# Shaping a nanobody against Sphingomonas thioredoxin

The target, thioredoxin from Sphingomonas: MTDLRDDEDFAALLAAAGDVPVVIDFWAPWCVPCKTMTPLAEALAADFAESTHFVKVDIDAAPELAARFGVRGVPTFLRLENGSETARLTGLTTRTRLAALFEGDAA

The starting binder, a nanobody: EVQLLESGGGLVQPGGSLRLSCAASGRTFSLDRLAWFRQAPGKERELVSEILMFGPLNYADSVKGRFTISRDNSKNTLYLQMNSLKPEDTAVYYCNATIDKPPGYMFYWGQGTLVTVSS

Co-folded model of the target and the binder:
């Protein structure tokens, strides 16, 4: 899995995704809750691979990209539809809530 | 609310030294991840050095042996001692602090301090 590193990576992702929703996992190597949540997100990404793209952003490697989306904490998961944010979850959360993000029914 | 204020930047000749400070208000540094980042003109912001939670220090390869990160918890202040400065070290330097704020972490940035290394 390759993390997005800059605006060029993000533009390429949006071009490739078209109408397909994108879920972004904002994380950091020192973030303990991220180590719990990322494997769950990766498993859900595999389950929804036909309908959803999944990418990650290391906030230390790409601080400007995190700032672009107003991310001020980790873990943070965003759902984008056609380049626009439609949902976000911040902090340690449940598998059920995270699955809803991949489905498009996030609370 | 945590606020970070950098100081100590300025103009210095190649081979010179500067000491940057980052003073925090609203919270102590005792358990936080602390870091210095820099952004050179036309480049992306990059990690320069960090103190991880509970102790480990890390440095970017380009600054190892020249820069030293430290903290003084009694003054709630993070430092970056920069020795043997080179023109390539010219950048705005930013302090970054990460606070354990369950159910995750929150991070905060200072305003930046400019370091210019030029003849």
């Amino acid at each position: 899995m390759t993390d997005l590193r800059d605006d060029e990576d993000f533009a390429a992702l949006l071009a490739a995704a078209g109408d397909v929703p994108v879920v972004i996992d904002f994380w950091a190597p020192w973030c303990v809750p991220c180590k719990t949540m990322t494997p769950l997100a990766e498993a859900l990404a595999a389950d929804f691979a036909e309908s959803t793209h999944f990418v990650k952003v290391d906030i230390d490697a790409a601080p400007e990209l995190a700032a672009r989306f107003g991310v001020r904490g980790v873990p943070t998961f965003l759902r984008l539809e056609n380049g626009s944010e439609t949902a976000r979850l911040t902090g340690l959360t449940t598998r059920t809530r995270l699955a809803a993000l991949f489905e498009g029914d996030a609370a | 609310e945590v606020q970070l204020l950098e100081s100590g930047g300025g103009l210095v000749q190649p081979g010179g030294s500067l000491r940057l400070s980052c003073a925090a208000s609203g919270r102590t540094f005792s358990l936080d991840r602390l870091a210095w980042f820099r952004q050179a003109p036309g480049k992306e912001r990059e990690l320069v050095s960090e103190i991880l939670m509970f102790g480990p220090l890390n440095y970017a390869d380009s600054v190892k042996g020249r820069f030293t990160i430290s903290r003084d918890n009694s003054k709630n202040t993070l430092y970056l001692q920069m020795n043997s400065l080179k023109p390539e070290d010219t950048a705005v330097y930013y302090c970054n602090a990460t606070i354990d704020k369950p159910p995750g972490y929150m991070f905060y940035w200072g305003q930046g301090t400019l370091v210019t290394v030029s003849s």

The site centres on target W30, beside the active-site cysteine C31. It extends to an acidic patch around target D60 and E64, and to the target loops at V71–P75 and G91–L92. Residues are numbered sequentially along each chain, not by an antibody scheme.

Every structure and every effect on binding here is a model's presumably reasonable guess, and none has been measured. Each mutant makes one swap in the current lead, the best design so far, and a swap is kept only if it improves on that lead.

## The loops around target W30

Is Y105→F bad news for predicted binding?

Prediction: Yes, very bad news. In CDR3, binder Y105 rests against target W30, C31 and P33, and its backbone hydrogen-bonds to that of target V74. Phenylalanine lacks only the hydroxyl, yet the mutant cannot be placed reliably on the target. The contacts do not explain why.

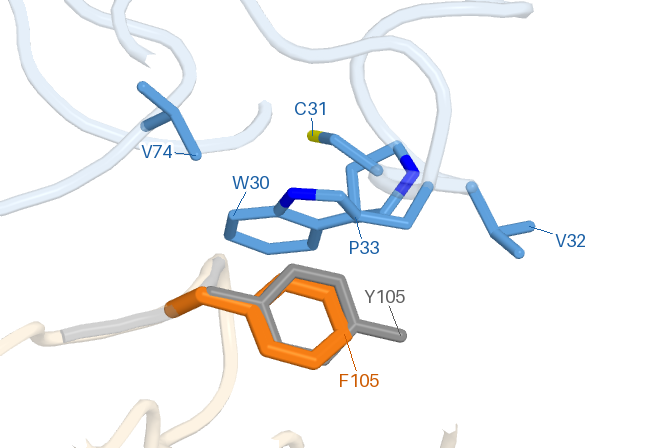
Y105→F, with the old side chain in gray, the new one in orange, and target W30, C31, P33 and V74 in blue. Only one of the repeated predictions is pictured each time, with dashes for its possible hydrogen bonds; a bond that most other predictions lack is treated as absent in the text.

Is the nanobody expected to bind better with F54→D?

Prediction: Yes, better, and this mutant becomes the current lead. Neither residue at this CDR2 position makes lasting contact with the target. Aspartate may suit a solvent-facing spot better than an oily ring does, but that is an inference.

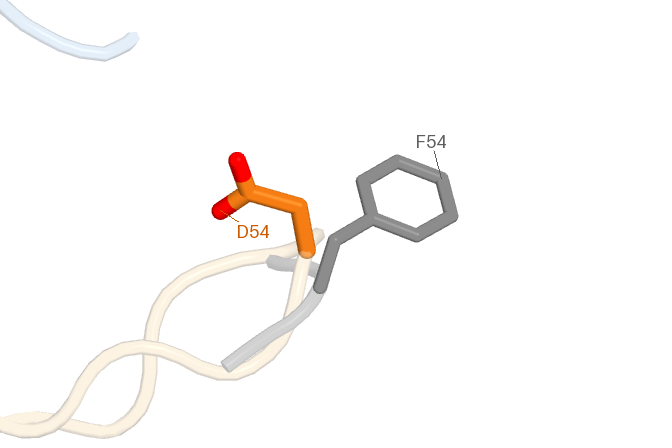
F54→D, with no target residue near enough to draw.

How does G104→I fare against the current lead?

Prediction: It fares worse. Binder G104, in CDR3, only grazes the target, whereas isoleucine presses against target G73, V74, T90 and G91. Neighbouring binder P103 stops resting on target L92, so the branched side chain may gain its contacts by shifting the loop.

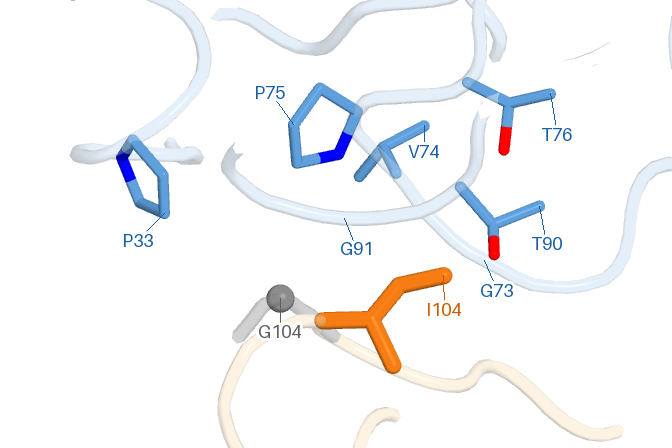
G104→I among target G73, V74, T90 and G91.

Does Y105→K hurt modelled binding?

Prediction: Yes, badly. Lysine keeps the backbone bond to target V74 and lies along target W30, P33 and V74, but misses C31. Binder M53 also loses touch with target W30. A flexible, charged chain is probably a poor match for this largely nonpolar patch.

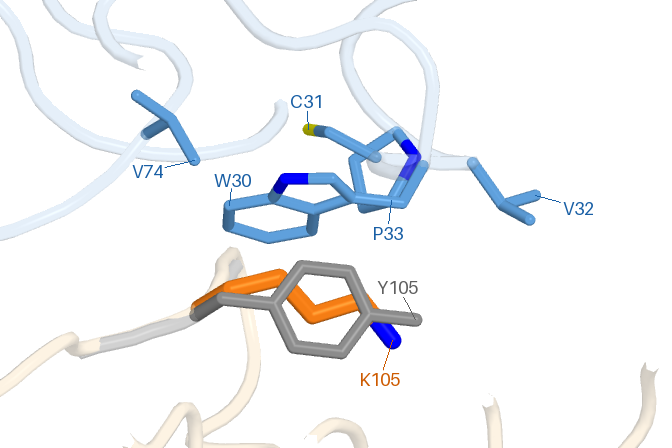
Y105→K beside target W30, C31, P33 and V74.

Does R33→F improve predicted binding?

Prediction: No, it is far worse. Binder R33, in CDR1, lies against target W30 and forms a salt bridge with target D60. Phenylalanine cannot supply that charge pairing, which may be why no dependable binding arrangement emerges.

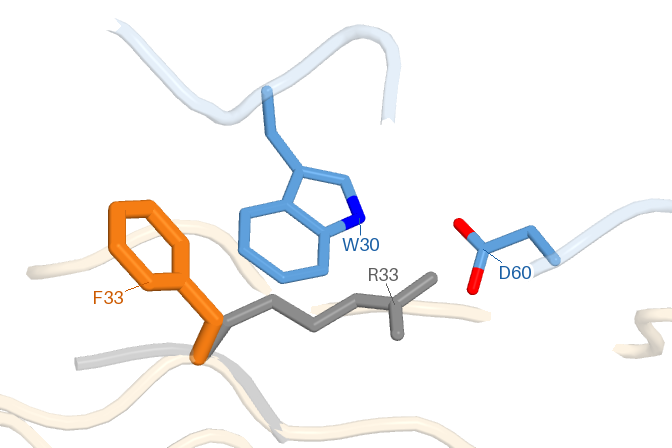
R33→F, with the mutant laid onto the earlier design's pose, beside target W30 and D60.

## CDR3 along the target's loops

How does P103→G compare with the current lead?

Prediction: It fares better, and is carried forward with F54→D. Proline leans on target G91 and L92, and glycine gives up that packing while keeping the backbone hydrogen bond to L92. A more flexible backbone may let CDR3 make this bond with less strain.

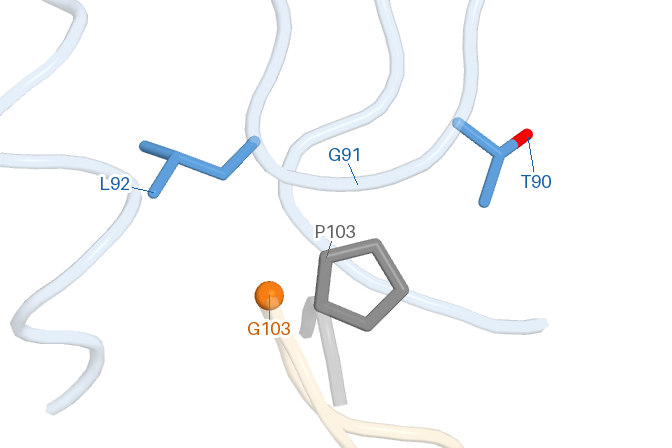
P103→G beside target T90, G91 and L92.

Is Y105→G a setback for computed binding?

Prediction: Yes, it is worse. The backbone bond to target V74 survives, but the ring's contacts with target W30, C31, P33 and V74 vanish. Binder F37 also parts from target P63, and binder Q39 and R45 lose contacts with target E64. New contacts, from binder E44 to target R5 and binder F107 to target W30, apparently do not compensate.

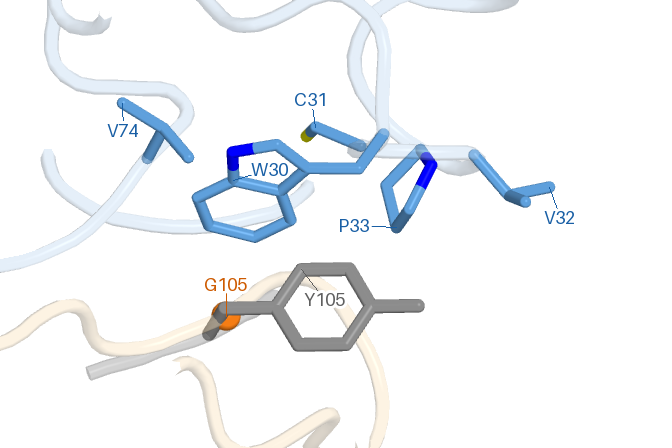
Y105→G near target W30, C31, P33 and V74.

Is binding predicted to be better with Y105→N?

Prediction: No, far worse. Asparagine retains the backbone bond to target V74, but its short polar side chain meets only target W30. Binder F37 and R45 lose their packing against target P63 and E64 respectively, suggesting that the disturbance spreads beyond the loop.

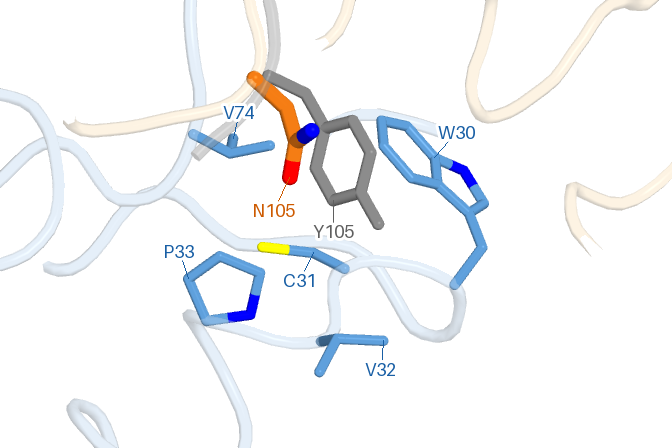
Y105→N facing target W30, C31, P33 and V74.

How does F107→Y fare beside the current lead?

Prediction: It fares worse. Binder F107 nestles among target I59, V71, R72 and G73, with a backbone hydrogen bond to R72. Tyrosine keeps that bond and the I59 contact, reaches target W30 and hydrogen-bonds to target D60, but gives up the packing along V71–G73. The hydroxyl seems to draw the ring out of a better seat.

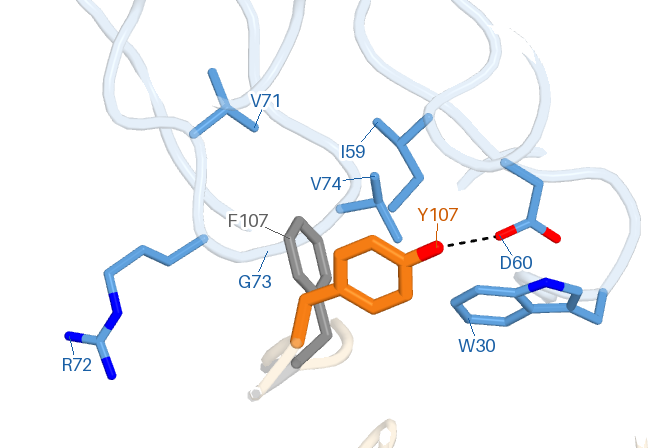
F107→Y among target W30, I59, D60 and V71–V74.

Is G104→Y bad news for modelled binding?

Prediction: No, neither good nor bad, so glycine stays. Where glycine only brushes the surface, tyrosine settles against target T90 and G91. Meanwhile binder R45 loses packing with target E64, and binder M106 with target R72. The gains and losses may cancel.

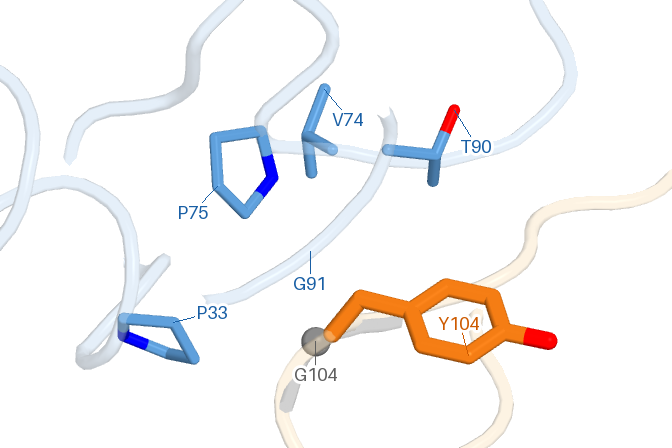
G104→Y near target P33, V74, P75, T90 and G91.

Is the nanobody expected to bind better with G103→E?

Prediction: No, worse. Glutamate merely skims target T90 and G91, and the backbone bond to target L92 is gone, although binder F107 gains contact with target V74. Both proline and glycine make that bond, so its loss is a plausible cause.

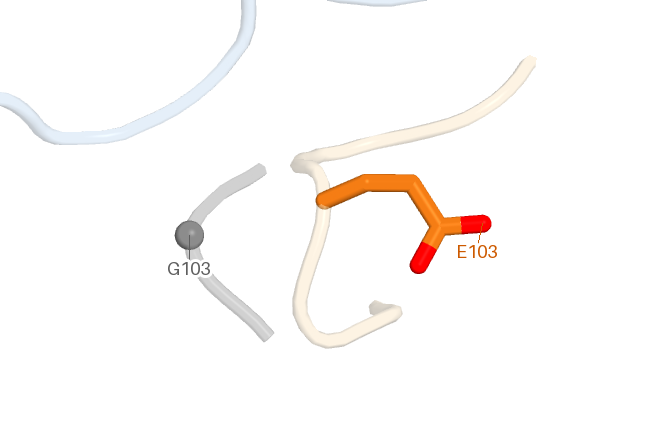
G103→E, with the old binder laid onto the new pose and no target residue near enough to draw.

## Facing target W30, D60 and R72

How does R33→K compare with the current lead?

Prediction: It fares far worse. Lysine keeps the positive charge but holds neither target W30 nor D60. Binder F37 also loses target D60 and P63, and binder Q39 its hydrogen bond to target E64. Taken with R33→F, this suggests a need for arginine's long reach and flat, charged tip.

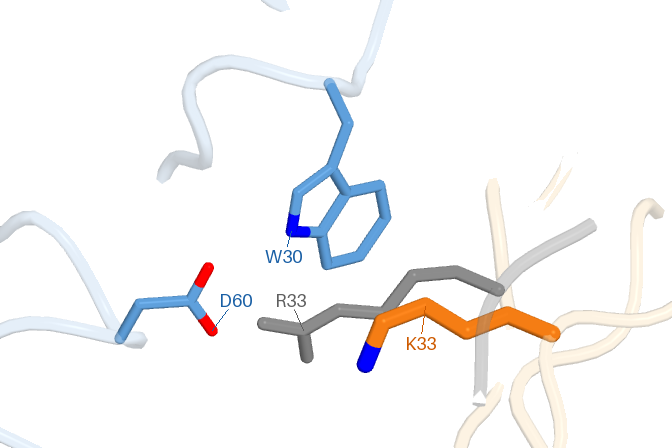
R33→K beside target W30 and D60.

Does Y105→P harm predicted binding?

Prediction: Yes, severely. No convincing complex forms in the model. Proline removes the ring that covers target W30, C31 and P33. It also restricts the backbone and lacks an amide hydrogen, which could prevent the pairing with target V74.

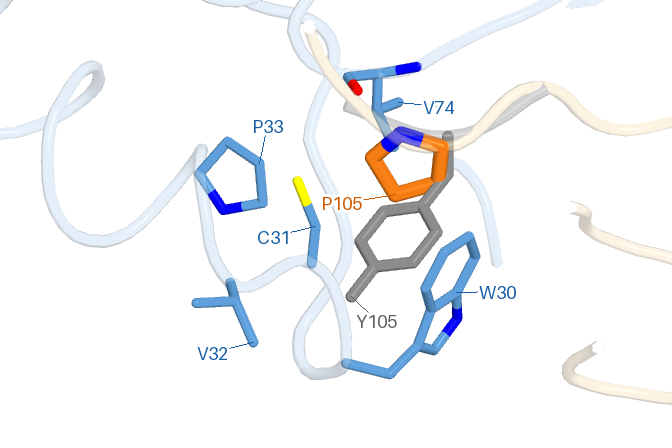
Y105→P with target W30, C31, P33 and V74.

Does computed binding improve with Y108→W?

Prediction: No, it is far worse. Either ring at this CDR3 position makes only glancing contact with target R72. The losses lie elsewhere: binder R33 lets go of target W30 and D60, and binder F37 of target P63. The larger ring may alter how the nanobody sits.

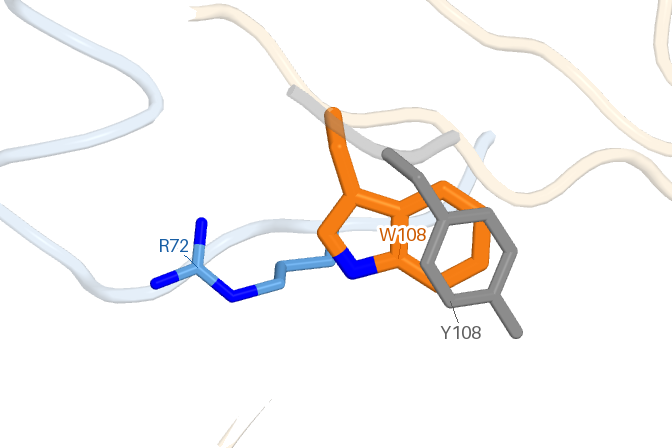
Y108→W beside target R72.

How does Y105→A fare against the current lead?

Prediction: It fares worse. Alanine keeps the backbone bond to target V74 and touches target W30, but loses the ring's other contacts, and binder L52 separates from W30. Like glycine, it costs less than the larger replacements, so a gap here may be easier to tolerate than an ill-suited side chain.

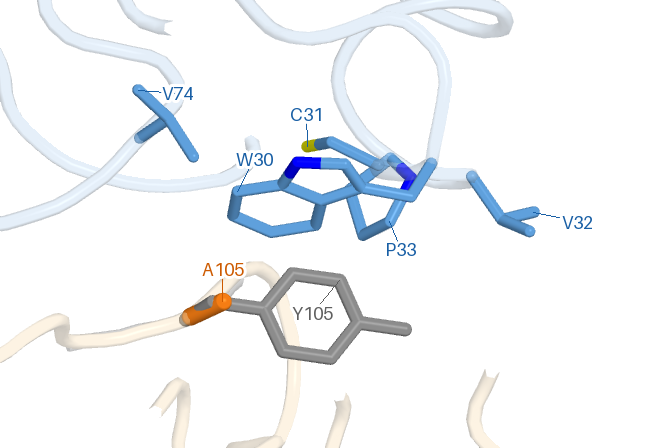
Y105→A near target W30, C31, P33 and V74.

Is T98→A bad news for predicted binding?

Prediction: No, it is good news, and the swap is kept. Both residues at this CDR3 position touch target W30, and with alanine, binder F107 adds a contact with target V74. The smaller side chain may let the surfaces settle together, though the same added contact also appears in poorer mutants.

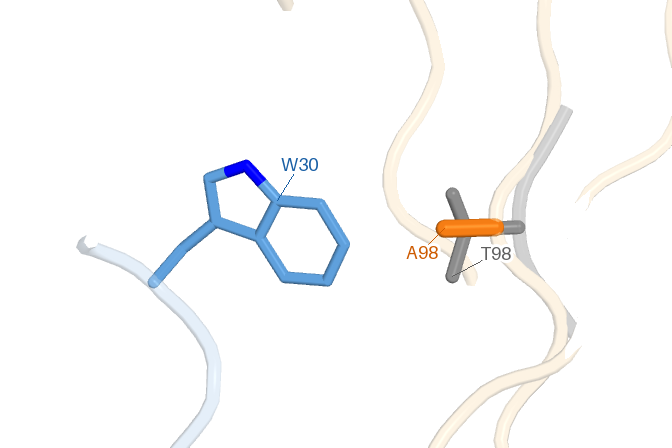
T98→A beside target W30.

## The whole interface

The best design combines F54→D/P103→G/T98→A and is predicted to bind far better than the starting nanobody.

Its sequence: EVQLLESGGGLVQPGGSLRLSCAASGRTFSLDRLAWFRQAPGKERELVSEILMDGPLNYADSVKGRFTISRDNSKNTLYLQMNSLKPEDTAVYYCNAAIDKPGGYMFYWGQGTLVTVSS

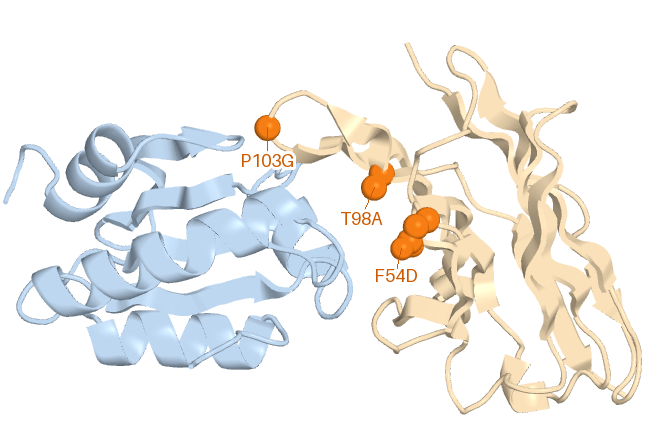
The final complex, with the target in pale blue, the binder in pale orange and the side chains changed by F54→D/P103→G/T98→A as orange spheres.

The predictions favor a binder that surrounds target W30, here with R33, L52, M53, A98 and Y105. Binder position 33 calls for arginine, which also pairs with target D60, and position 105 for tyrosine, which outperforms every replacement tried. CDR3 makes backbone hydrogen bonds from binder 103, 105 and 107 to target L92, V74 and R72 respectively, with phenylalanine preferred to tyrosine at 107. In the binder's framework, F37, R45 and W109 cover target P63, while Q39 and R45 engage target E64, although no swap tests these positions.

Around this core, the predictions favor small residues at binder 98 and 103 and aspartate over phenylalanine at 54, and they give no reward for bulk at 104. They argue against isoleucine at 104, glutamate at 103, and trusting a swap because it looks conservative: R33→K, Y105→F, F107→Y and Y108→W all weaken modelled binding.